# Designing a minibinder against a bacterial DUF501 protein

A phenylalanine on a loop of the target, a bacterial DUF501 domain-containing protein, lay at the heart of the site, with several side chains of the starting 85-residue minibinder gathered around it. Every structure and binding verdict here came from computation, and none from measurement.

Target: MITTLTPTQLDMIARQLGREPRGLVGIAHQTADGIPTVLQIRSLVDNRPFPTLFWLCSKDLYRAIAEIETSGWVKQIELEIQQDETLREAFRQNHVSYVAQRWQLMHPQDREQIEQLGFTRLFEQYGIGGISQWDKVRCLHMQYAHHLCGENVIGQRMDAEFGLQSLKIRI

Starting binder: MTKEEVLEKMREYIRDFAENAGEEDREYVIGKRADDDDDDIIQSFWQLLYFFRMMSGDDEEYDEIFELIMAFDKLAEEDEEDEEE

Computed backbone of the complex, before any changes:
């Protein structure tokens, strides 16, 4: 059941993004104070697909994660994935779960139209961050958004190393 | 097109966006990512795709960007097959 967004919630989201977004389904994660941090989005907008299910919308998280991305941490964690079979398998399972959840949460009209338009493989093969190579991390914003909504070993590591779960979130 | 040619077109799009976008849009799409690192370019390009679908509704730009992403991923898949031999 999709929760109806209140006018206040819609206003906060528009302020976070600088404009009203298209294809918004709802808030997938928020702070205890009710500030949105992750949005759920449609798989199709005007027949144009996008494989991302969860979209990070907090400017505070954006900026903190951008600093981590410029530090070289993505390459470091990708190397660890290559060297640690247990970590690599856990990360692969995060992608499997994400793909399954995306199908499960998908709007019925989008599912039907994705099949008719021939995009089924996009939503089978592309995982977290729009990645078809599931041993790559690429986008920490997408990994962390998934972590806030489910199990993601990259986001867990980010919390442990950088304390993101303690970051003060504002609009 | 080759993988390198696709990456160069992605880089051109990202640089053009960075030169013409407002500060908030640039922060959203590119953040602090480099334009001379292949993984940074690819991530920025995915963010650009999303920006055009979610924010601006520029369908022609979306279509071009989507096709480049799909072409890149197909070429990257072919490279993986070659390296496994």
């Amino acid at each position: 059941m999709i929760t109806t967004l209140t006018p206040t919630q819609l206003d906060m989201i528009a302020r976070q993004l600088g404009r009203e977004p298209r294809g918004l389904v709802g808030i997938a994660h928020q702070t205890a104070d009710g500030i949105p941090t992750v949005l759920q989005i449609r798989s199709l907008v005007d027949n144009r697909p996008f494989p991302t299910l969860f979209w990070l919308c907090s400017k505070d998280l954006y900026r903190a994660i951008a600093e981590i991305e410029t530090s070289g941490w993505v390459k470091q964690i990708e190397l660890e994935i290559q060297q640690d079979e247990t970590l690599r398998e856990a990360f692969r399972q995060n992608h499997v779960s994400y793909v399954a959840q995306r199908w499960q949460l998908m709007h019925p009209q989008d599912r039907e139209q994705i099949e008719q338009l021939g995009f089924t493989r996009l939503f089978e093969q592309y995982g977290i961050g729009g990645i078809s190579q599931w041993d790559k991390v690429r986008c920490l914003h997408m990994q962390y958004a998934h972590h806030l909504c489910g199990e993601n070993v990259i986001g867990q590591r980010m919390d442990a190393e950088f304390g993101l779960q303690s970051l003060k979130i504002r609009i | 097109m080759t993988k390198e040619e696709v990456l160069e077109k992605m880089r051109e799009y990202i640089r053009d966006f960075a030169e013409n976008a407002g500060e908030e849009d640039r922060e959203y799409v590119i953040g602090k990512r480099a334009d001379d690192d292949d993984d940074d370019i690819i991530q920025s390009f995915w963010q650009l795709l999303y920006f055009f679908r979610m924010m601006s509704g520029d369908d022609e730009e979306y279509d071009e960007i989507f096709e480049l992403i799909m072409a890149f991923d197909k070429l990257a898949e072919e490279d993986e097959e070659d390296e496994e031999e």

Each step mutated the baseline, the best design so far. Mutated positions always belong to the binder, and the partners they contacted belong to the target.

## Step 1

The mutations were E to Q at position 8, Q to K at 43 and M to L at 55. E8 had no steady partner, Q43 lay against R138 and C139, and M55 against L17 and R19.

With these mutations, the binder was predicted to bind more avidly, and it became the baseline. K43 added a salt bridge to E69, L55 also reached P21, and Q8 stayed clear. Binder D37 and D39 gained salt bridges too, so better charge pairing plausibly contributed.

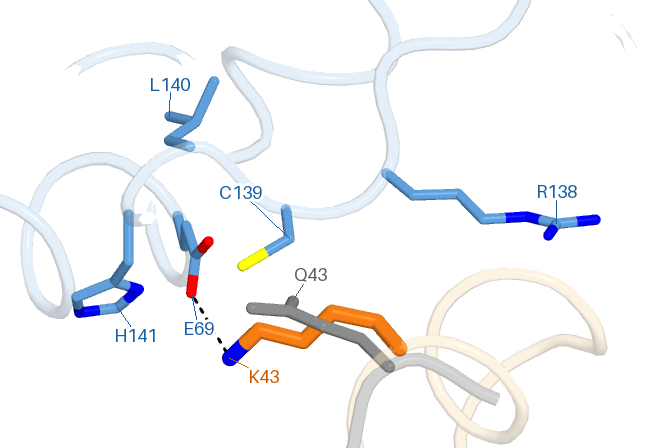
Q to K at 43 beside target E69, R138 and C139, with the old side chain gray, the new one orange and the target blue. These views use one predicted model apiece and draw its polar contacts as dashes; the discussion ignores those that don't recur across predictions.

## Step 2

This step made D to E at position 37, K to L at 43 and W to V at 46. D37 paired with K75 and K43 with E69; W46 lay against F50, P51, Y126 and G130.

Following these mutations, the target was predicted to be bound worse than by the baseline. Both salt bridges vanished, and L43 and V46 touched only R138. Valine was probably too small to replace the indole ring.

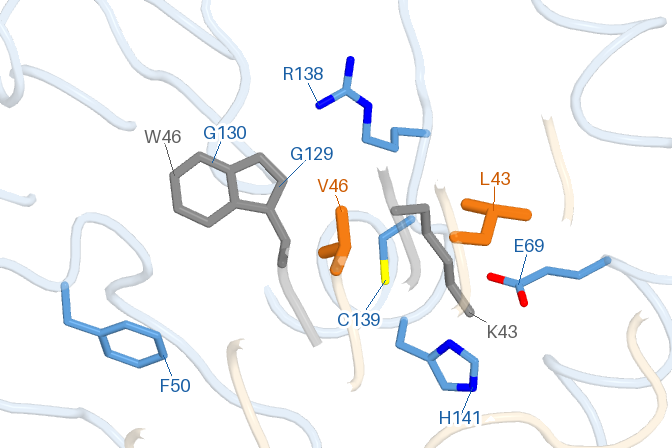
W to V at 46 and K to L at 43, near target F50, E69 and R138.

## Step 3

Next came Y to D at position 50, M to I at 54 and D to N at 59. Y50 contacted F50 and W55, M54 contacted R22 and I41, and D59 paired with R22 and R48.

Carrying these mutations, the modelled complex appeared as stable as the baseline, which stayed. D50 hydrogen-bonded to W55, and I54 reached P21 and W55. N59 traded its salt bridges for a hydrogen bond to D46, so gains and losses may have cancelled.

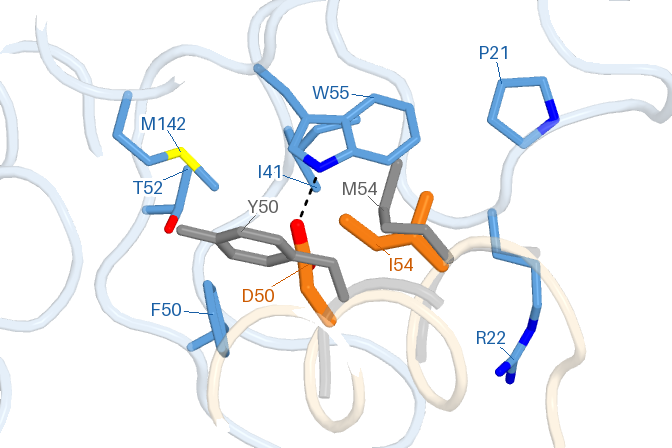
M to I at 54 and Y to D at 50, near target P21, I41 and W55.

## Step 4

The mutations were R to K at position 26, R to G at 33 and Y to N at 50. R26 had no steady partner, R33 grazed T70, and Y50 rested on F50 and W55.

With these mutations, the binder was expected to bind much as before, and the baseline stood. K26 and G33 made no steady contact, while N50 kept only F50. The tyrosine ring seemed dispensable.

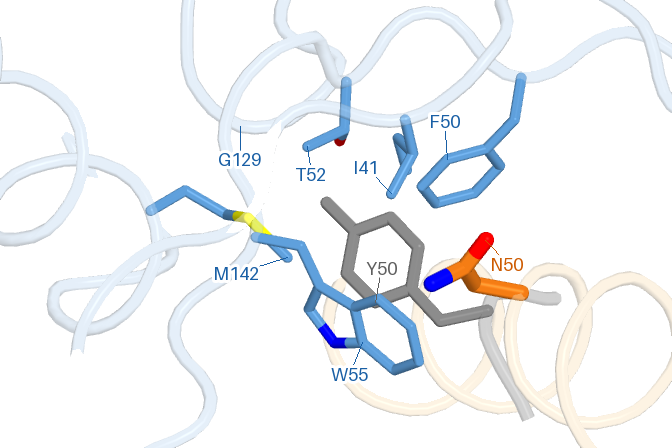
Y to N at 50, near target F50 and W55.

## Step 5

This step made Y to E at position 50, R to F at 53 and A to H at 76. Y50 contacted F50 and W55, and A76 brushed Q133. R53 lay against V45, R48 and F50 and hydrogen-bonded to the backbone of R42, S43 and R48.

Following these mutations, the target was predicted to be bound about as well as by the baseline, which remained. E50 hydrogen-bonded to T52, W55 and H141, and H76 to Q133. These bonds perhaps offset those lost with arginine, while F53 still covered V45 and F50.

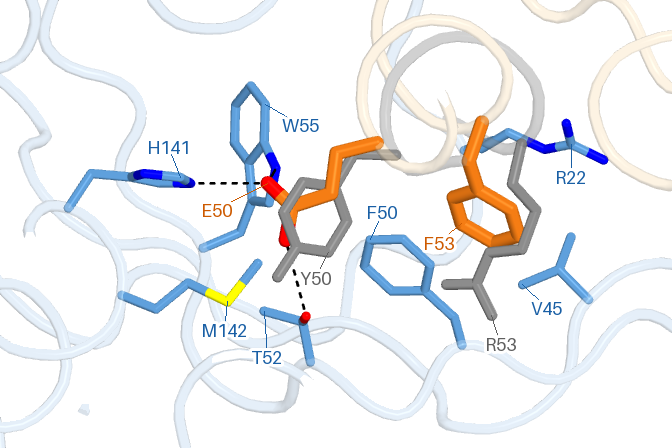
R to F at 53 and Y to E at 50, near target V45, F50 and H141.

## Step 6

Next came K to P at position 43, G to Q at 57 and M to I at 70. K43 contacted E69, R138 and C139, G57 grazed R22, and M70 rested on L122 and Y126.

Carrying these mutations, the modelled complex appeared less stable than the baseline. P43 retained only R138, Q57 found no steady partner, and I70 just brushed L122. The lost salt bridge and packing were likely costs, and proline may have strained the helix.

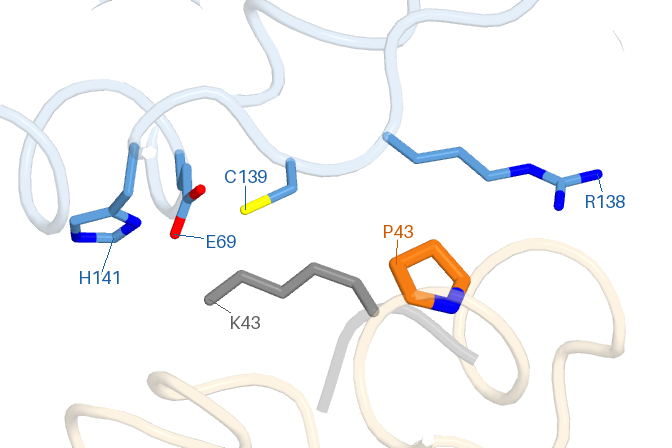
K to P at 43, near target E69, R138 and C139.

## Step 7

The mutations were Y to L at position 50, R to Y at 53 and G to W at 57. Y50 contacted F50 and W55, R53 bonded to the backbone around R42, and G57 grazed R22.

With these mutations, predicted binding was about the same, and the baseline stayed. L50 kept both partners, and W57 had no steady one. Y53 lay against I41, V45, P49 and F50 and bonded to the backbone of R42, L44 and V45, apparently reproducing arginine's mix of packing and hydrogen bonding.

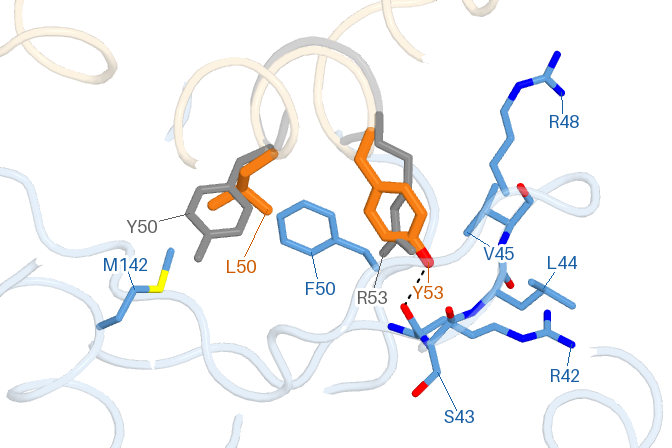
R to Y at 53 and Y to L at 50, near target R42, V45 and F50.

## Step 8

This step made E to D at position 24, R to F at 53 and M to V at 54. E24 paired with K59, R53 lay against V45, R48 and F50, and M54 against R22 and I41.

Following these mutations, the target was expected to be bound as well as by the baseline, which was kept. The shorter D24 lost the salt bridge. F53 reached I41 and V54 reached P21, so nonpolar contact may have compensated.

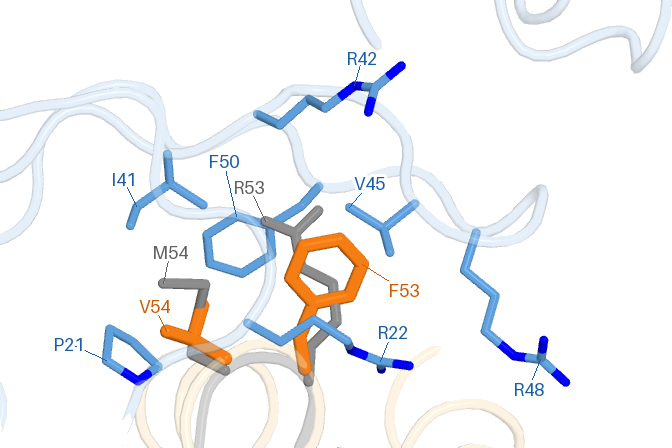
R to F at 53 and M to V at 54, near target P21, I41 and F50.

## Step 9

Next came Y to D at position 50, R to F at 53 and M to L at 54. The old residues contacted F50 and W55 (Y50), V45, R48 and F50 (R53), and R22 and I41 (M54).

Carrying these mutations, the modelled complex appeared more stable, and this design became the baseline. D50 hydrogen-bonded to W55, F53 kept arginine's packing partners, and L54 spanned I41, F50 and W55. D50 and F53 had each appeared in neutral steps, so the gain could have reflected leucine or the combination.

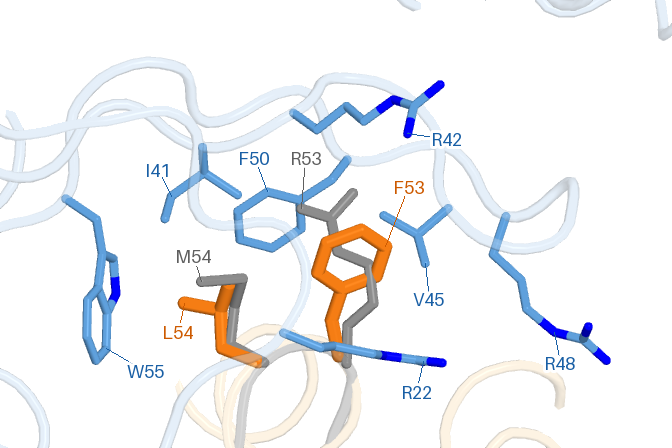
R to F at 53 and M to L at 54, near target I41, F50 and W55.

## Step 10

The mutations were D to N at position 50, F to V at 51 and D to E at 73. D50 hydrogen-bonded to W55, F51 brushed R19, and D73 hydrogen-bonded to Y126.

With these mutations, the binder was predicted to bind less avidly. Both hydrogen bonds disappeared and V51 had no steady partner, although N50 rested on F50 and W55 and E73 paired with R138. These mixed changes did not clearly explain the decline.

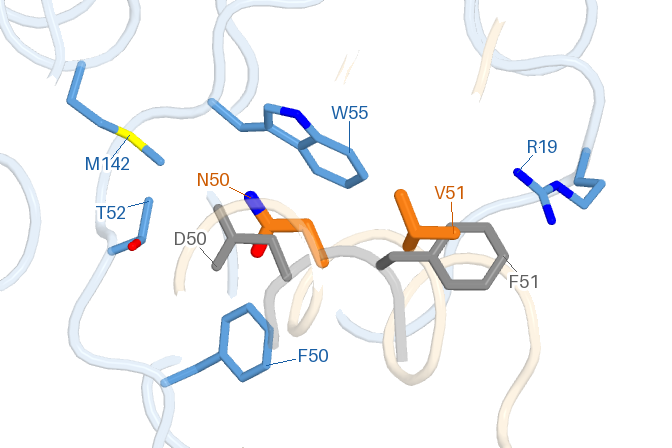
D to N at 50 and F to V at 51, near target R19, F50 and W55.

## Step 11

This step made D to E at position 39, D to T at 50 and L to N at 55. D39 grazed K75, D50 bonded to W55, and L55 lay against L17, R19 and W55.

Following these mutations, the target was predicted to be bound worse than by the baseline. E39 had no steady partner, and T50 packed without hydrogen bonding. N55 bonded to R19 but left L17 and W55, suggesting that an amide suited this nonpolar patch poorly.

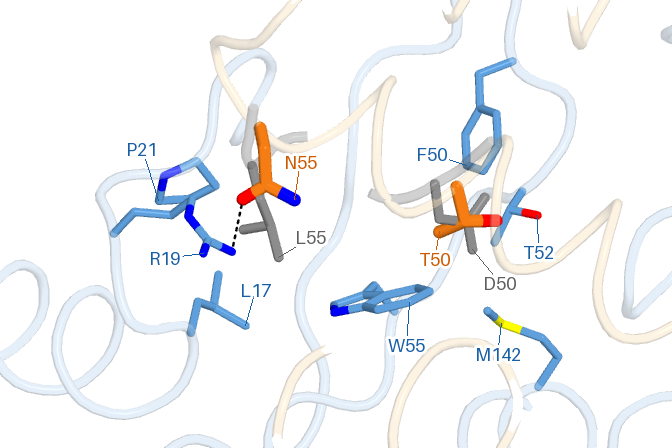
L to N at 55 and D to T at 50, near target L17, R19 and W55.

## Step 12

Next came R to Y at position 33, D to A at 50 and E to Q at 80. R33 paired with E69, D50 hydrogen-bonded to W55, and E80 to Q133.

Carrying these mutations, the modelled complex appeared less stable than the baseline. Q80 kept its bond, but Y33 lost contact and A50 could only pack. Either missing polar interaction might have mattered, though other designs had tolerated similar losses.

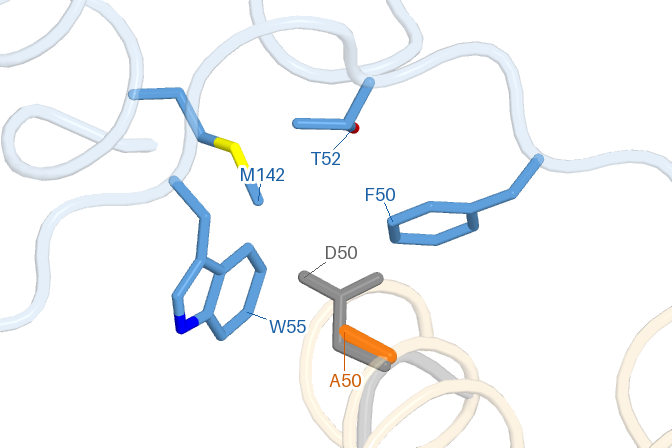
D to A at 50, near target F50, T52 and W55.

## Step 13

The mutations were I to M at position 42, D to N at 50 and L to I at 54. I42 rested on R138, D50 contacted F50 and W55, and L54 spanned I41, F50 and W55.

With these mutations, the binder was predicted to bind more avidly, and it became the baseline. M42 kept R138, N50 hydrogen-bonded to T52, and I54 added P21. N50 and I54 had appeared before in designs that did not improve, so their fit probably depended on their neighbours.

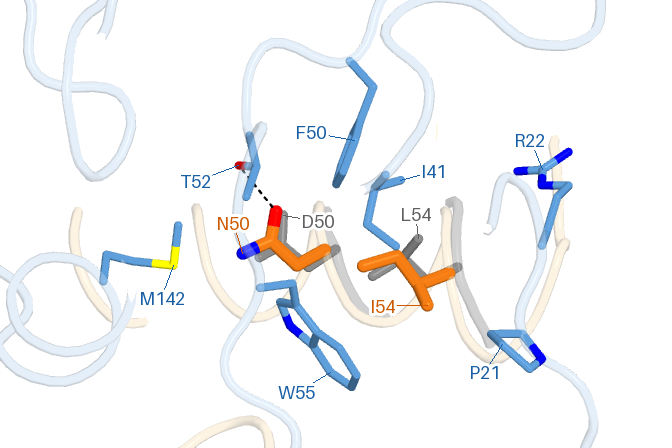
L to I at 54 and D to N at 50, near target P21, T52 and W55.

## Step 14

This step made E to K at position 27, G to E at 57 and D to N at 63. E27 paired with R63, G57 grazed R22, and D63 paired with R48.

Following these mutations, the target was predicted to be bound far worse than by the baseline. All three new residues made only glancing contact. Both salt bridges were gone, and lysine was probably unwelcome beside target K59 and R63.

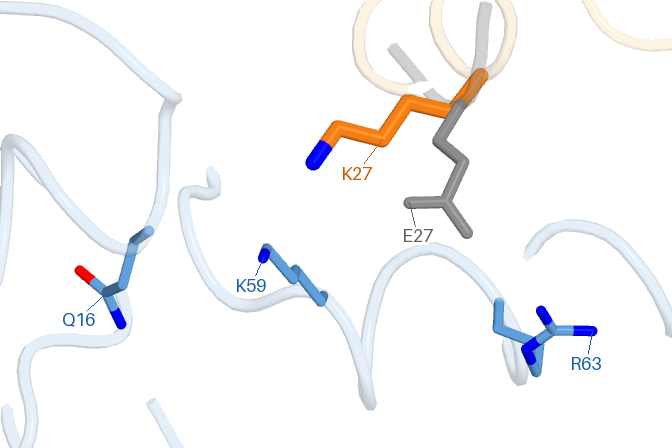
E to K at 27, near target Q16, K59 and R63.

## Step 15

Next came I to M at position 30, G to L at 57 and M to Q at 70. I30 lay against Y62 and A66, G57 grazed R22, and M70 rested on L122 and Y126.

Carrying these mutations, the modelled complex appeared much less stable than the baseline. M30 and L57 had no steady partners, and Q70 only skimmed L122 and Y126. Loosening two nonpolar patches together was the likely cost.

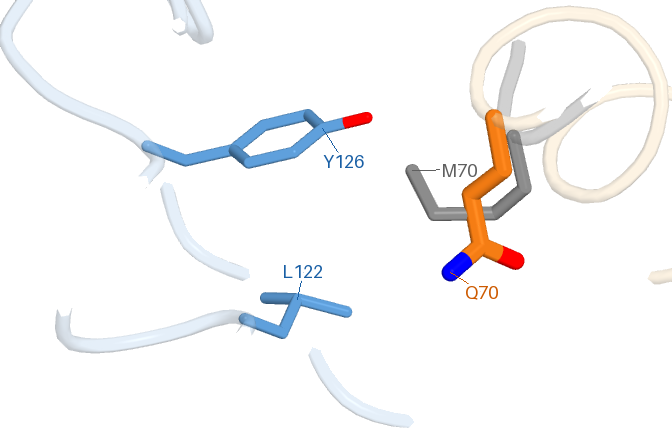
M to Q at 70, near target L122 and Y126.

## Step 16

The mutations were E to D at position 24, E to R at 27 and L to F at 55. E24 paired with K59 and E27 with R63; L55 contacted L17, R19 and W55.

With these mutations, the binder was predicted to bind far less avidly. D24 switched to R63, R27 only brushed A66, and F55 kept L17 and W55. As in step 14, positive charge at 27 was a suspect, though it was never tested alone.

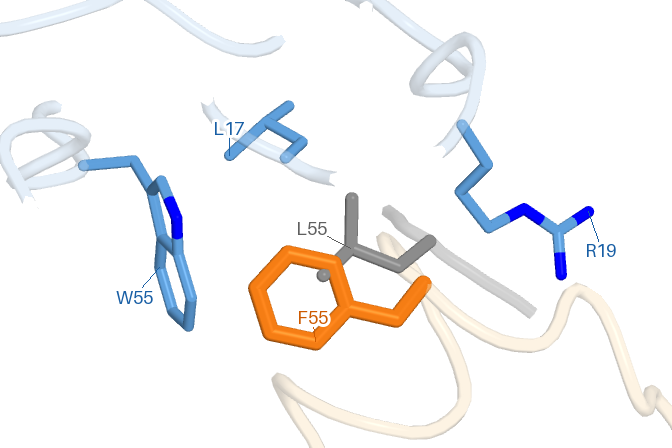
L to F at 55, near target L17, R19 and W55.

## Step 17

This step made D to Y at position 39, F to D at 51 and F to Q at 53. D39 paired with K136 and R138, and F51 brushed R19. F53 covered I41, V45 and F50 and made a backbone hydrogen bond with R22.

Following these mutations, the target was predicted to be bound far worse than by the baseline. Y39 packed without salt bridges, D51 grazed W55 and Y62, and Q53 lost I41 and R22. Binder E24, D25 and E27 also lost their salt bridges, suggesting a wider disturbance.

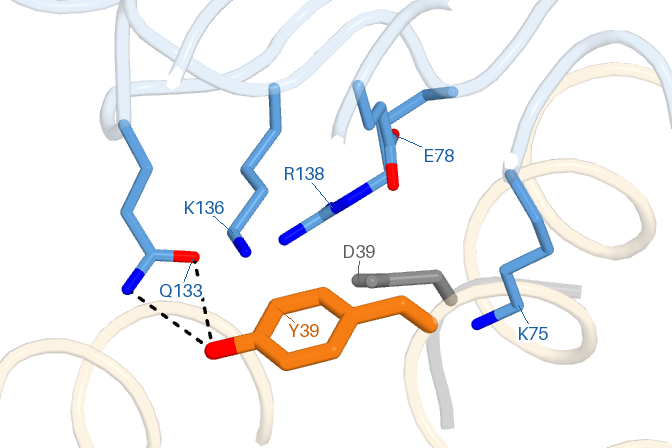
D to Y at 39, near target K136 and R138.

## What the predictions favor

The best design came from step 13 and carried the mutations of steps 1, 9 and 13. Its interface was modelled with confidence, and its predicted binding was far better than the starting binder's.

Final binder: MTKEEVLQKMREYIRDFAENAGEEDREYVIGKRADDDDDDIMKSFWQLLNFFFILSGDDEEYDEIFELIMAFDKLAEEDEEDEEE

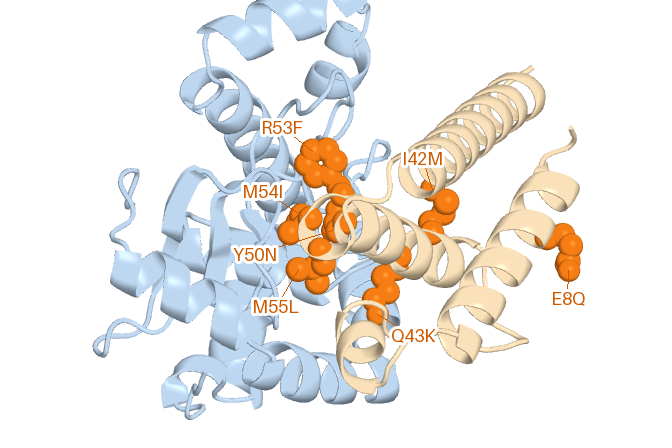
The final complex, with the target pale blue, the binder pale orange and side chains that differ from the start as orange spheres.

Because mutations came in groups, each preference remained an inference. At the core, the predictions favored tryptophan at binder position 46 against target P51, Y126 and G130, and phenylalanine at 53 against V45 and F50, with arginine or tyrosine tolerated there. Leucine or isoleucine at 54 and leucine at 55 covered the patch around target L17, I41 and W55. Position 50 accepted varied side chains, but the best designs held a small polar one bonding to target W55 or T52. Further out, binder I30 suited target Y62 and A66, and M70 suited L122 and Y126.

Around this core, the predictions favored complementary charges: acids at binder positions 24, 25, 27, 37, 39, 59 and 63 facing the target's lysines and arginines, and lysine at 43 facing target E69. The changes to avoid were positive charge at 27, loss of lysine at 43, a small residue at 46, and polar amides at 53, 55 or 70. Replacing glycine at 57 never brought a steady contact.